Client: Which surface of the target, a soluble P-type ATPase from Legionella, does this antibody Fv cover?

Target sequence: MGHSMIKVNIPGFTDLTIHDVILDYNGTLAVDGLLITGVASELIELSKKVTIHVVTGDSLGTAKSELQGIPCNVLIVPPMEQGLAKQNYLQKLNAKETVSIGNGRNDQQVMKDSAVGILILGKEGTAVEALNAADIVVSNIFDAINLLQHPNRLLSTLRS

Starting design: VH: QITLKESGPTLVKPTQTLTLTCTFSGFSMTTLGVAVSWIRQPPGKALEWLASIYSDDYKANNPSLKSRLTVTKDTSKNQVVLTMTNMDPVDTATYYCARMYFAPSYGEFSMVWGQGTLVTVSS VL: DIQMTQSPSSLSTSVGDRVTITCRASQGIDDDLAWYQQKPGKAPKLLIYAADKLESGVASRFSGSGSGTDFTFTISSLQPEDVATYFCQQYLVYPLTFGQGTKLEIK

This is the structural model for those sequences.
């Protein structure tokens, strides 16, 4: 079965065809390894349109257990090398058709190189370098997913 | 109006499997963010969340009970079924089903409870 | 798991008095906190969600405040029908967890 994709024409920004979404686990989908309530169903719905990739430093498999039942690829990477691992993974995908969503300093290059970089601004704040790298800033993961599910909102947000 | 009602046995022997059915009306499990949750309350003790099931069949289970719990749904009958294996006297509690709605983008959360059913586990 | 600790465990006061109950989370939960009222033999009823938002149809004498780890539930003027046990609940992450409850009585 072929996957659908997210398409939008954005005046003043590149026309978008999105096949892939790269997400962090902790700080994006989870708090200290505990999955955020309600996020699983949002990801399942999103996965009908795109391929979801979740990057985690949890080599013990806690993230994989929590994500069971969600159609996504789980990439386990060394915790201190998450930024490089995400960048390398983005290069294996089509960066021009990939959205990256994250909440930390180690997302800067991935956000710059992705078709759209979405930063989740947590209550603990974020590094200014991450803000400068992102195309969009939202306050929570649900708002990030909603932008992808509702292309008119994405259009409105990215107008130049 | 949202209503939920729990049905099933009120007395279960140790080691047996408990099966409870939640029959509901006034909502559909087709809306994103809607789940049916099972929560129990031992006499005089705190509420304990057991499991939730969503319209897309995503299931979240209390990790302390995960191996004992199965939650399924029958959308044609507006029913959700909880199965809990290897019952023990410490599992004696009032069992509730509830419709949980969470839409964080709108800052909304709602919980509507059934009346509950007391399940006693004894020899 | 996020533990929810309520204080006090019981409280006896007079009609018209201000009632304050606290709830502490073992780690930050933003404002994803609900307060419930449970009368003997009945199911819990949602009063407050998002720490400070009143559920539709709930009397205005009930209120909540707080964010992060420390939360407060207040009844501004106790009424006879408010005799119940009150619970907090976090819904930021799984597993969903509840406080142990505060039993409220009238002297």
């Amino acid at each position: 079965m072929g996957h659908s994709m997210i398409k939008v024409n954005i005046p003043g920004f590149t026309d978008l065809t999105i096949h892939d979404v790269i997400l962090d686990y902790n700080g994006t989908l989870a708090v200290d390894g505990l999955l955020i309530t309600g996020v699983a169903s949002e990801l399942i719905e999103l996965s009908k349109k795109v391929t979801i990739h979740v990057v985690t430093g949890d080599s013990l498999g806690t993230a994989k257990s929590e994500l069971q039942g969600i159609p996504c690829n789980v990439l386990i990477v060394p915790p201190m090398e998450q930024g490089l691992a995400k960048q390398n993974y983005l290069q294996k995908l089509n960066a021009k058709e990939t959205v990256s969503i994250g909440n930390g300093r180690n997302d800067q290059q991935v956000m710059k190189d992705s078709a759209v970089g979405i930063l989740i601004l947590g209550k603990e704040g974020t590094a200014v370098e991450a803000l400068n790298a992102a195309d969009i800033v939202v306050s929570n993961i649900f708002d990030a997913i909603n932008l992808l599910q509702h292309p008119n909102r994405l259009l409105s947000t990215l107008r130049s | 109006q949202i209503t939920l009602k729990e049905s099933g046995p009120t007395l279960v022997k140790p080691t047996q499997t408990l099966t409870l059915t939640c029959t509901f009306s006034g909502f559909s499990m087709t809306t994103l963010g809607v789940a049916v949750s099972w929560i129990r309350q031992p006499p005089g003790k705190a509420l304990e969340w057991l499991a939730s099931i969503y319209s897309d069949d995503y299931k979240a289970n209390n990790p302390s009970l995960k191996s004992r719990l199965t939650v399924t749904k029958d959308t044609s009958k507006n029913q959700v079924v909880l199965t809990m294996t290897n019952m023990d006297p410490v599992d004696t509690a009032t069992y509730y089903c509830a419709r949980m709605y969470f839409a964080p983008s709108y800052g909304e959360f709602s919980m509507v409870w059934g009346q509950g059913t007391l399940v006693t586990v004894s020899s | 798991d996020i533990q929810m600790t309520q204080s006090p465990s019981s409280l006896s006061t007079s009609v018209g008095d201000r009632v304050t109950i606290t709830c502490r989370a073992s780690q930050g939960i933003d404002d994803d906190l609900a307060w419930y009222q449970q009368k003997p033999g009945k199911a819990p009823k949602l009063l407050i969600y998002a720490a400070d938002k009143l559920e539709s149809g709930v009397a205005s004498r009930f209120s909540g405040s707080g964010s992060g780890t420390d939360f407060t539930f207040t009844i501004s003027s106790l009424q006879p029908e408010d005799v119940a046990t009150y619970f907090c609940q976090q819904y930021l992450v799984y597993p969903l967890t509840f406080g142990q409850g505060t039993k409220l009585e009238i002297k």

Consultant: It covers a loop running from Val31 to Gly38, the helix that follows, and nearby residues including Ile70 and Phe142. Antibody residues are marked HC or LC for heavy or light chain and numbered sequentially along each chain; unmarked residues are the target's. All structures and binding effects here are model predictions, not experimental findings.

Client: The first step puts phenylalanine in place of LC Val93, which nestles against Val31, Leu34, Leu35 and Ile36 and hydrogen-bonds to Thr37 through its backbone. Is that a downgrade?

Consultant: Yes, a large predicted downgrade, so valine stays. The variant has no reliable modelled pose, but a benzyl group is probably too bulky for a spot where CDR-L3 lies so close to the target loop.

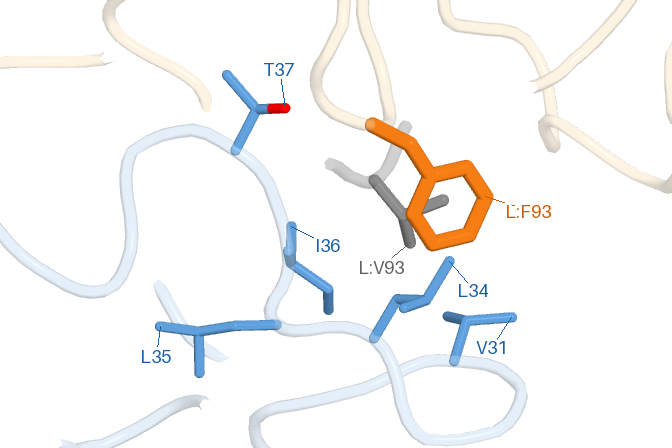
Phenylalanine (orange) in place of LC Val93 (gray), with target Val31 and Leu34 through Thr37 (blue). The close-ups each come from a single predicted structure, whose polar contacts are dashed; the discussion ignores those that don't recur across predictions.

Client: LC Tyr94 pairs backbone to backbone with Leu35 and rests on Thr37. Does valine in its place leave binding intact?

Consultant: No, it impairs predicted binding and is dropped. The pose is uncertain, so the reason is a guess: valine branches at its beta carbon, next to the main chain, and may disturb that pairing.

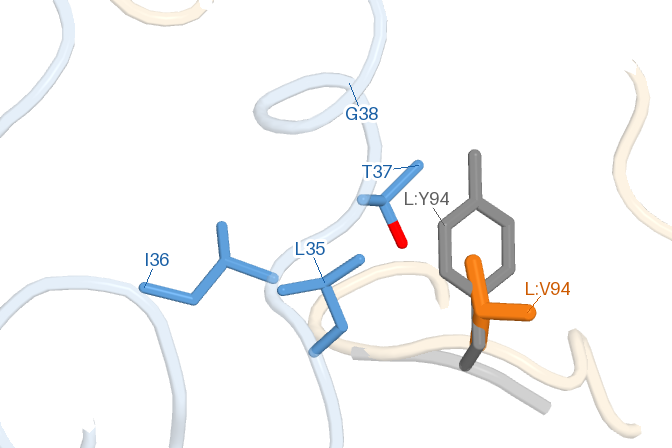
Valine in place of LC Tyr94, beside target Leu35 through Gly38.

Client: HC Tyr58, in CDR-H2, lies against Ala40, Ile44 and Ile70. Does leucine in its place gain or lose affinity?

Consultant: It loses a great deal of predicted affinity, and tyrosine is kept. No dependable pose emerges. Leucine is hydrophobic too, so this patch may need the ring's reach or flat shape.

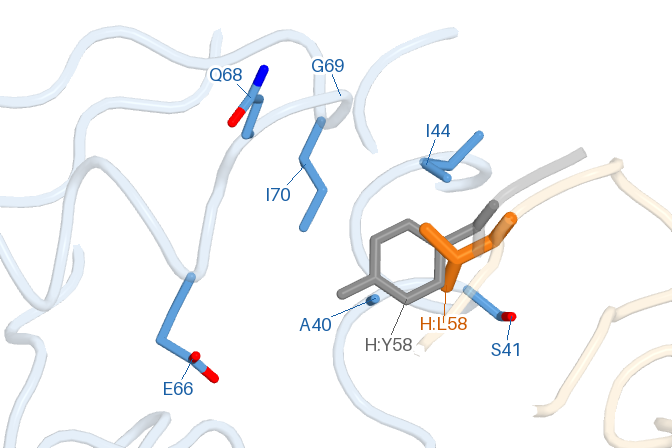
Leucine in place of HC Tyr58, near target Ala40, Ile44, Glu66 and Ile70.

Client: Next is phenylalanine in place of HC Leu32, a CDR-H1 residue touching Ser41. Should that count as a downgrade?

Consultant: No, it is a large predicted upgrade and becomes the current lead. The ring contacts Glu42 and Glu45 as well as Ser41. Meanwhile HC Tyr58 loses Ile44 and gains a hydrogen bond to the backbone of Glu66. Broader coverage of the helix face likely explains the gain.

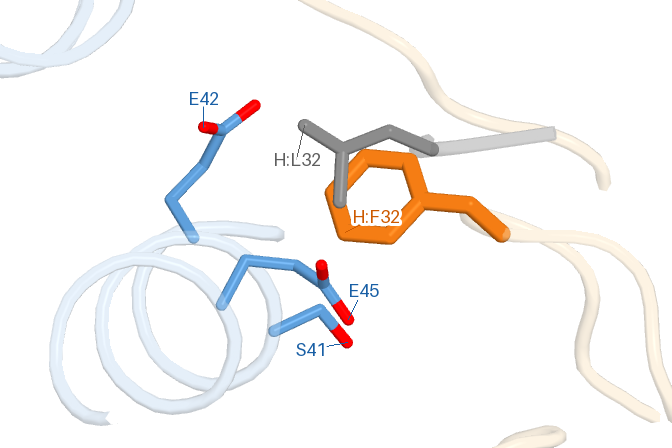
Phenylalanine in place of HC Leu32, with target Ser41, Glu42 and Glu45.

Client: In the current lead, LC Asp30 of CDR-L1 forms a salt bridge with Lys123. Does binding hold up with alanine in its place?

Consultant: No, modelled binding weakens, so aspartate remains. Alanine only grazes Lys123 and has no charge to offer it, which suggests that the ion pair contributes.

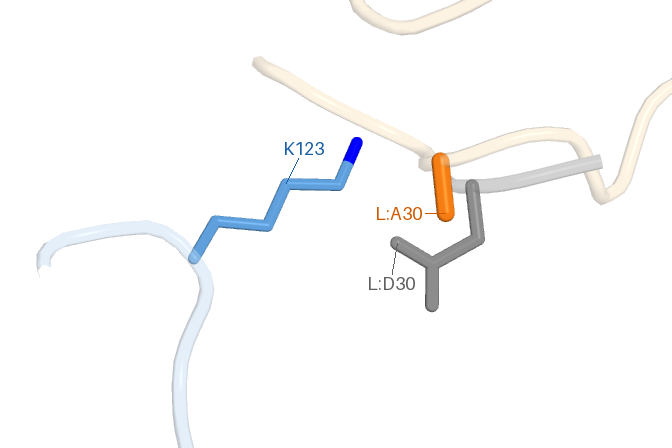
Alanine in place of LC Asp30, with target Lys123.

Client: HC Phe102, in CDR-H3, sits against Thr37 and Gly38. Does affinity rise or fall with tryptophan in its place?

Consultant: Predicted affinity falls sharply, and the mutation is discarded. Tryptophan still touches Thr37 and adds hydrogen bonds to it, including to its backbone, but the Gly38 contact goes, as does the bond from LC Val93 to Thr37. The larger ring may crowd the site at a cost that new hydrogen bonds cannot repay.

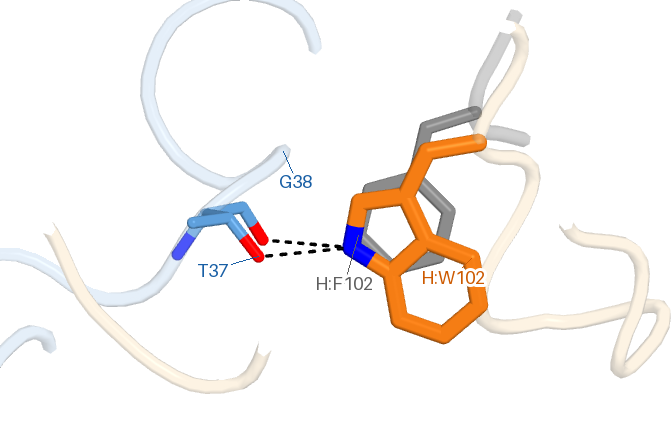
Tryptophan in place of HC Phe102, with target Thr37 and Gly38.

Client: LC Tyr91 hydrogen-bonds to Thr37 through its backbone. Is phenylalanine in its place a downgrade from the current lead?

Consultant: No, it is essentially a lateral move in the predictions, and the lead is unchanged. The backbone bond survives, as it needs no ring hydroxyl. HC Pro104 and HC Ser105 pick up contacts with Glu42, and the latter with Phe142, while HC Tyr58 loses Glu66 and Ile70 and the Lys123 salt bridge opens. These shifts may cancel out.

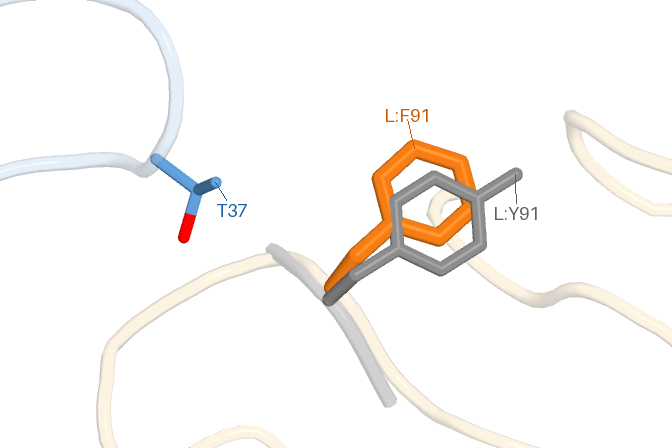
Phenylalanine in place of LC Tyr91, with target Thr37.

Client: In the current lead, LC Tyr94 leans on Leu35 and Thr37 and keeps its backbone pairing. Does threonine in its place preserve binding?

Consultant: No, computed binding suffers, so tyrosine stays. Threonine merely brushes Leu34, Leu35, Thr37 and Glu66, the pairing is gone, and LC Val93 loses Ile36. Threonine is beta-branched like valine, which strengthens the suspicion that this shape fits poorly here.

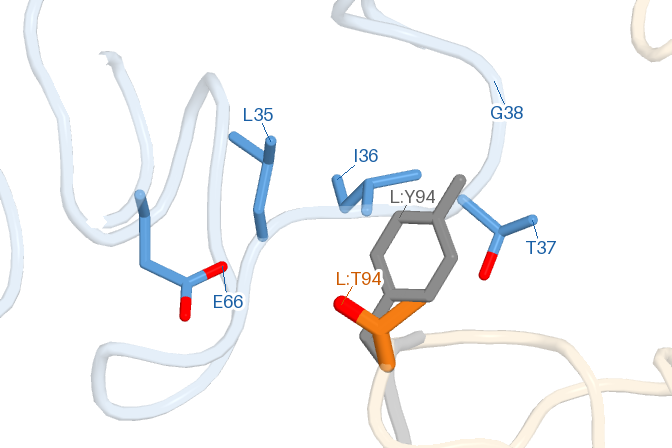
Threonine in place of LC Tyr94, with target Leu35 through Gly38 and Glu66.

Client: HC Pro104, in CDR-H3, rests against Phe142. Is affinity gained or lost with valine in its place?

Consultant: Much is predicted to be lost, and proline is retained. The variant cannot be placed with confidence. Proline restricts its backbone and often sits well on aromatic rings, so valine may sacrifice both loop shape and fit.

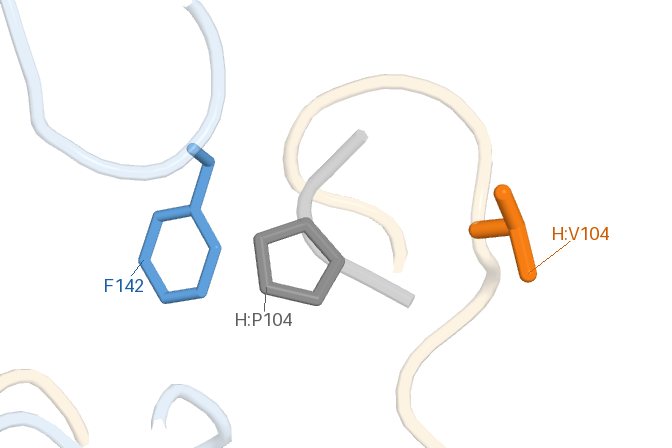
Valine in place of HC Pro104, laid onto the earlier design's pose beside target Phe142.

Client: What about alanine in place of LC Tyr94, the residue lying along Leu35 and Thr37? Is it a downgrade?

Consultant: No, it is predicted to be about level, though it is not carried forward. Alanine makes only glancing contact with Leu34, Leu35 and Thr37, and LC Val93 loses Val31, Leu35 and Ile36. The contacts do not explain this tolerance. Still, the ring appears dispensable, so its absence alone is unlikely to account for the valine and threonine results.

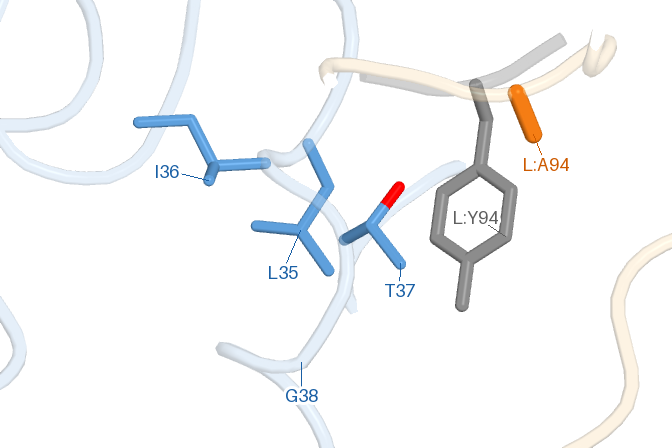
Alanine in place of LC Tyr94, with target Leu35 through Gly38.

Client: LC Gly28, in CDR-L1, has no lasting contact with the target. Does lysine in its place leave binding intact?

Consultant: Yes, predicted binding is essentially untouched, and the lead keeps glycine. Lysine finds no consistent partner either, and probably stays in solvent.

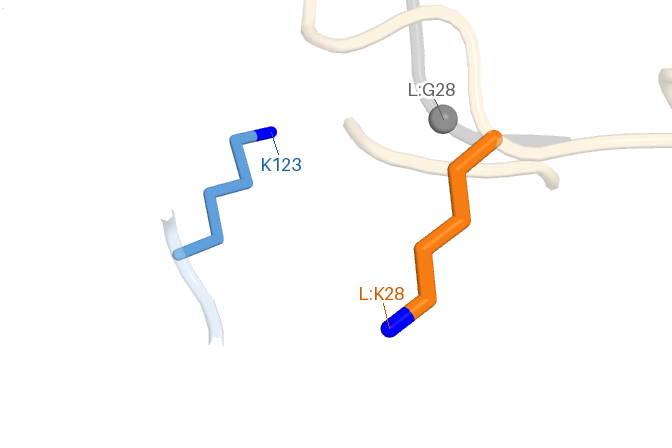
Lysine in place of LC Gly28, with target Lys123.

Client: HC Phe32 spans Ser41, Glu42 and Glu45. Does histidine in its place gain or lose affinity?

Consultant: Neither; computed affinity is conserved, and phenylalanine stays. Histidine lies against Ser41 and Glu45 and hydrogen-bonds to Glu42. A flat ring, which both have and leucine lacks, seems to matter more here than hydrophobicity.

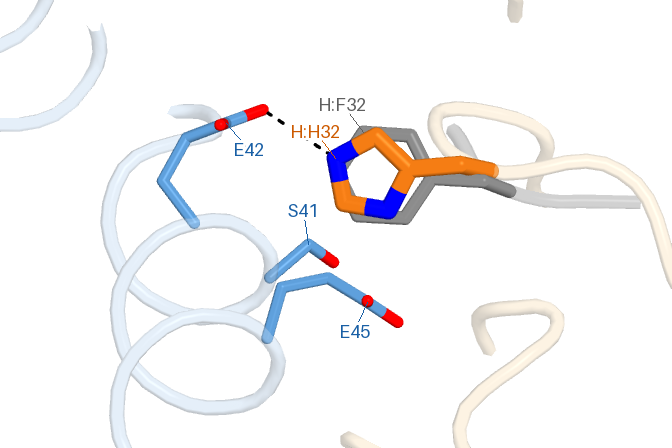
Histidine in place of HC Phe32, with target Ser41, Glu42 and Glu45.

Client: This step puts histidine in place of HC Phe102, which contacts Thr37 and Gly38. Should we consider it a downgrade?

Consultant: No, it is a predicted upgrade and becomes the current lead. Histidine stays against Thr37 and hydrogen-bonds to it, although the Gly38 contact and the bond from LC Val93 to Thr37 disappear. Tryptophan incurs those same losses, so the likely difference is size: histidine supplies a polar partner in a compact ring.

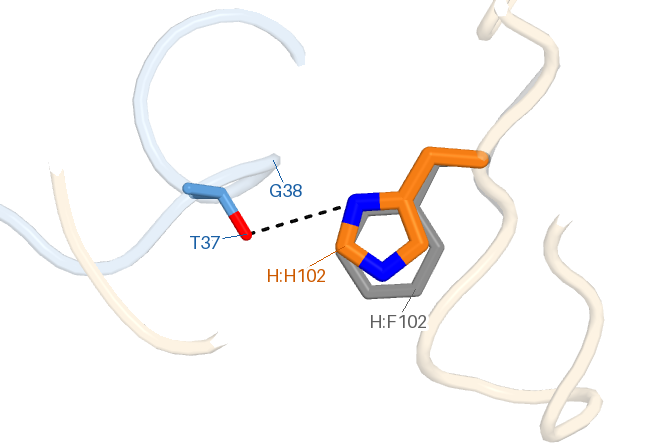
Histidine in place of HC Phe102, with target Thr37 and Gly38.

Client: HC Ser105, in CDR-H3, hydrogen-bonds to Asn146. Is binding maintained with threonine in its place?

Consultant: Yes, modelled binding is about the same, and serine remains. Threonine loses that bond and only skims Glu42, Phe142 and Asn146, suggesting that the bond is worth little.

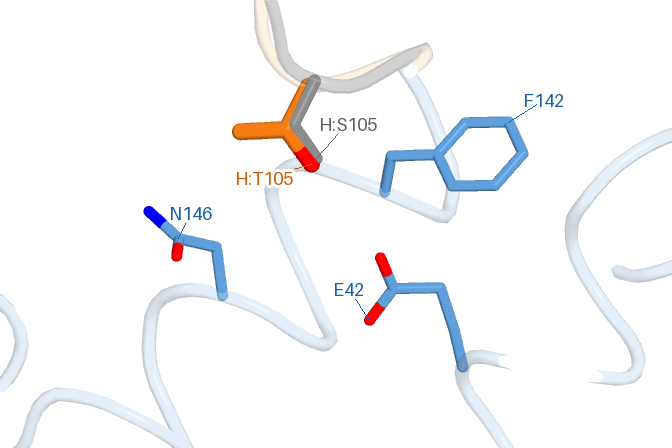
Threonine in place of HC Ser105, with target Glu42, Phe142 and Asn146.

Client: Take glutamate in place of LC Tyr94, which still pairs with Leu35 and touches it and Thr37. Which way does affinity move?

Consultant: Steeply down in the predictions, so the lead stands. Glutamate keeps the pairing and the Thr37 contact, and adds a backbone bond to Thr37. However, HC His102 loses its hydrogen bond to Thr37, and framework residue HC Lys66 loses its own to Ser65. New contacts elsewhere with Ile44, Asp143 and Lys123 do not compensate. A negative charge may be costly beside this largely nonpolar loop, with Glu66 nearby.

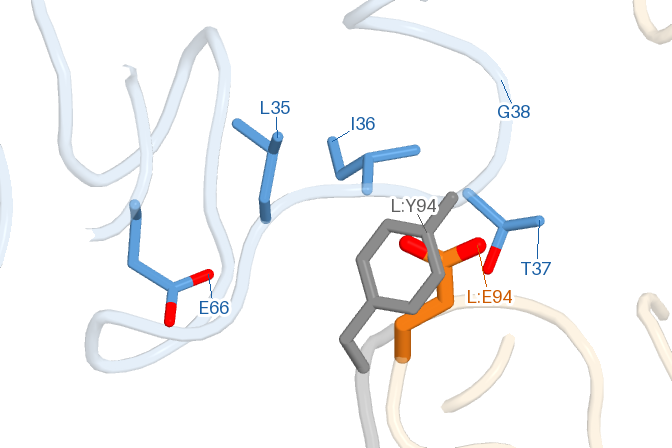
Glutamate in place of LC Tyr94, with target Leu35 through Gly38 and Glu66.

Client: Which design comes out best overall?

Consultant: The one with phenylalanine in place of HC Leu32 and histidine in place of HC Phe102. It is predicted to bind far better than the starting design, and its interface is modelled with confidence.

Final design: VH: QITLKESGPTLVKPTQTLTLTCTFSGFSMTTFGVAVSWIRQPPGKALEWLASIYSDDYKANNPSLKSRLTVTKDTSKNQVVLTMTNMDPVDTATYYCARMYHAPSYGEFSMVWGQGTLVTVSS VL: DIQMTQSPSSLSTSVGDRVTITCRASQGIDDDLAWYQQKPGKAPKLLIYAADKLESGVASRFSGSGSGTDFTFTISSLQPEDVATYFCQQYLVYPLTFGQGTKLEIK

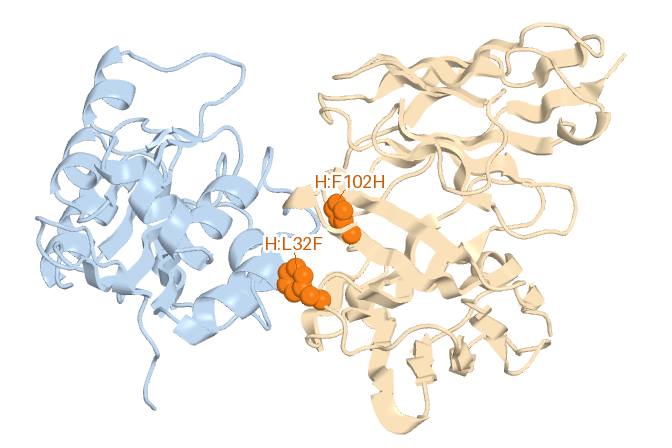
The whole final complex, with the target pale blue, the binder pale orange, and HC Phe32 and HC His102 as orange spheres.

Client: So what does this target want from a binder?

Consultant: The predictions favor a flat ring at HC position 32, over Ser41, Glu42 and Glu45, and a compact hydrogen-bonding ring at HC position 102, against Thr37. They favor CDR-L3 lying along the target loop, with its backbone bonded to Leu35 and Thr37 and the small LC Val93 among the nonpolar side chains. They also favor keeping HC Tyr58 on Ala40 and Ile70, HC Pro104 on Phe142, and LC Asp30 opposite Lys123.

LC positions 28 and 91 and HC position 105 each tolerate the one mutation tried, and LC position 94 accepts tyrosine or alanine. The predictions argue against beta-branched or acidic residues at that position, and against extra bulk at LC position 93 or HC position 102, even when the larger side chain brings more hydrogen bonds.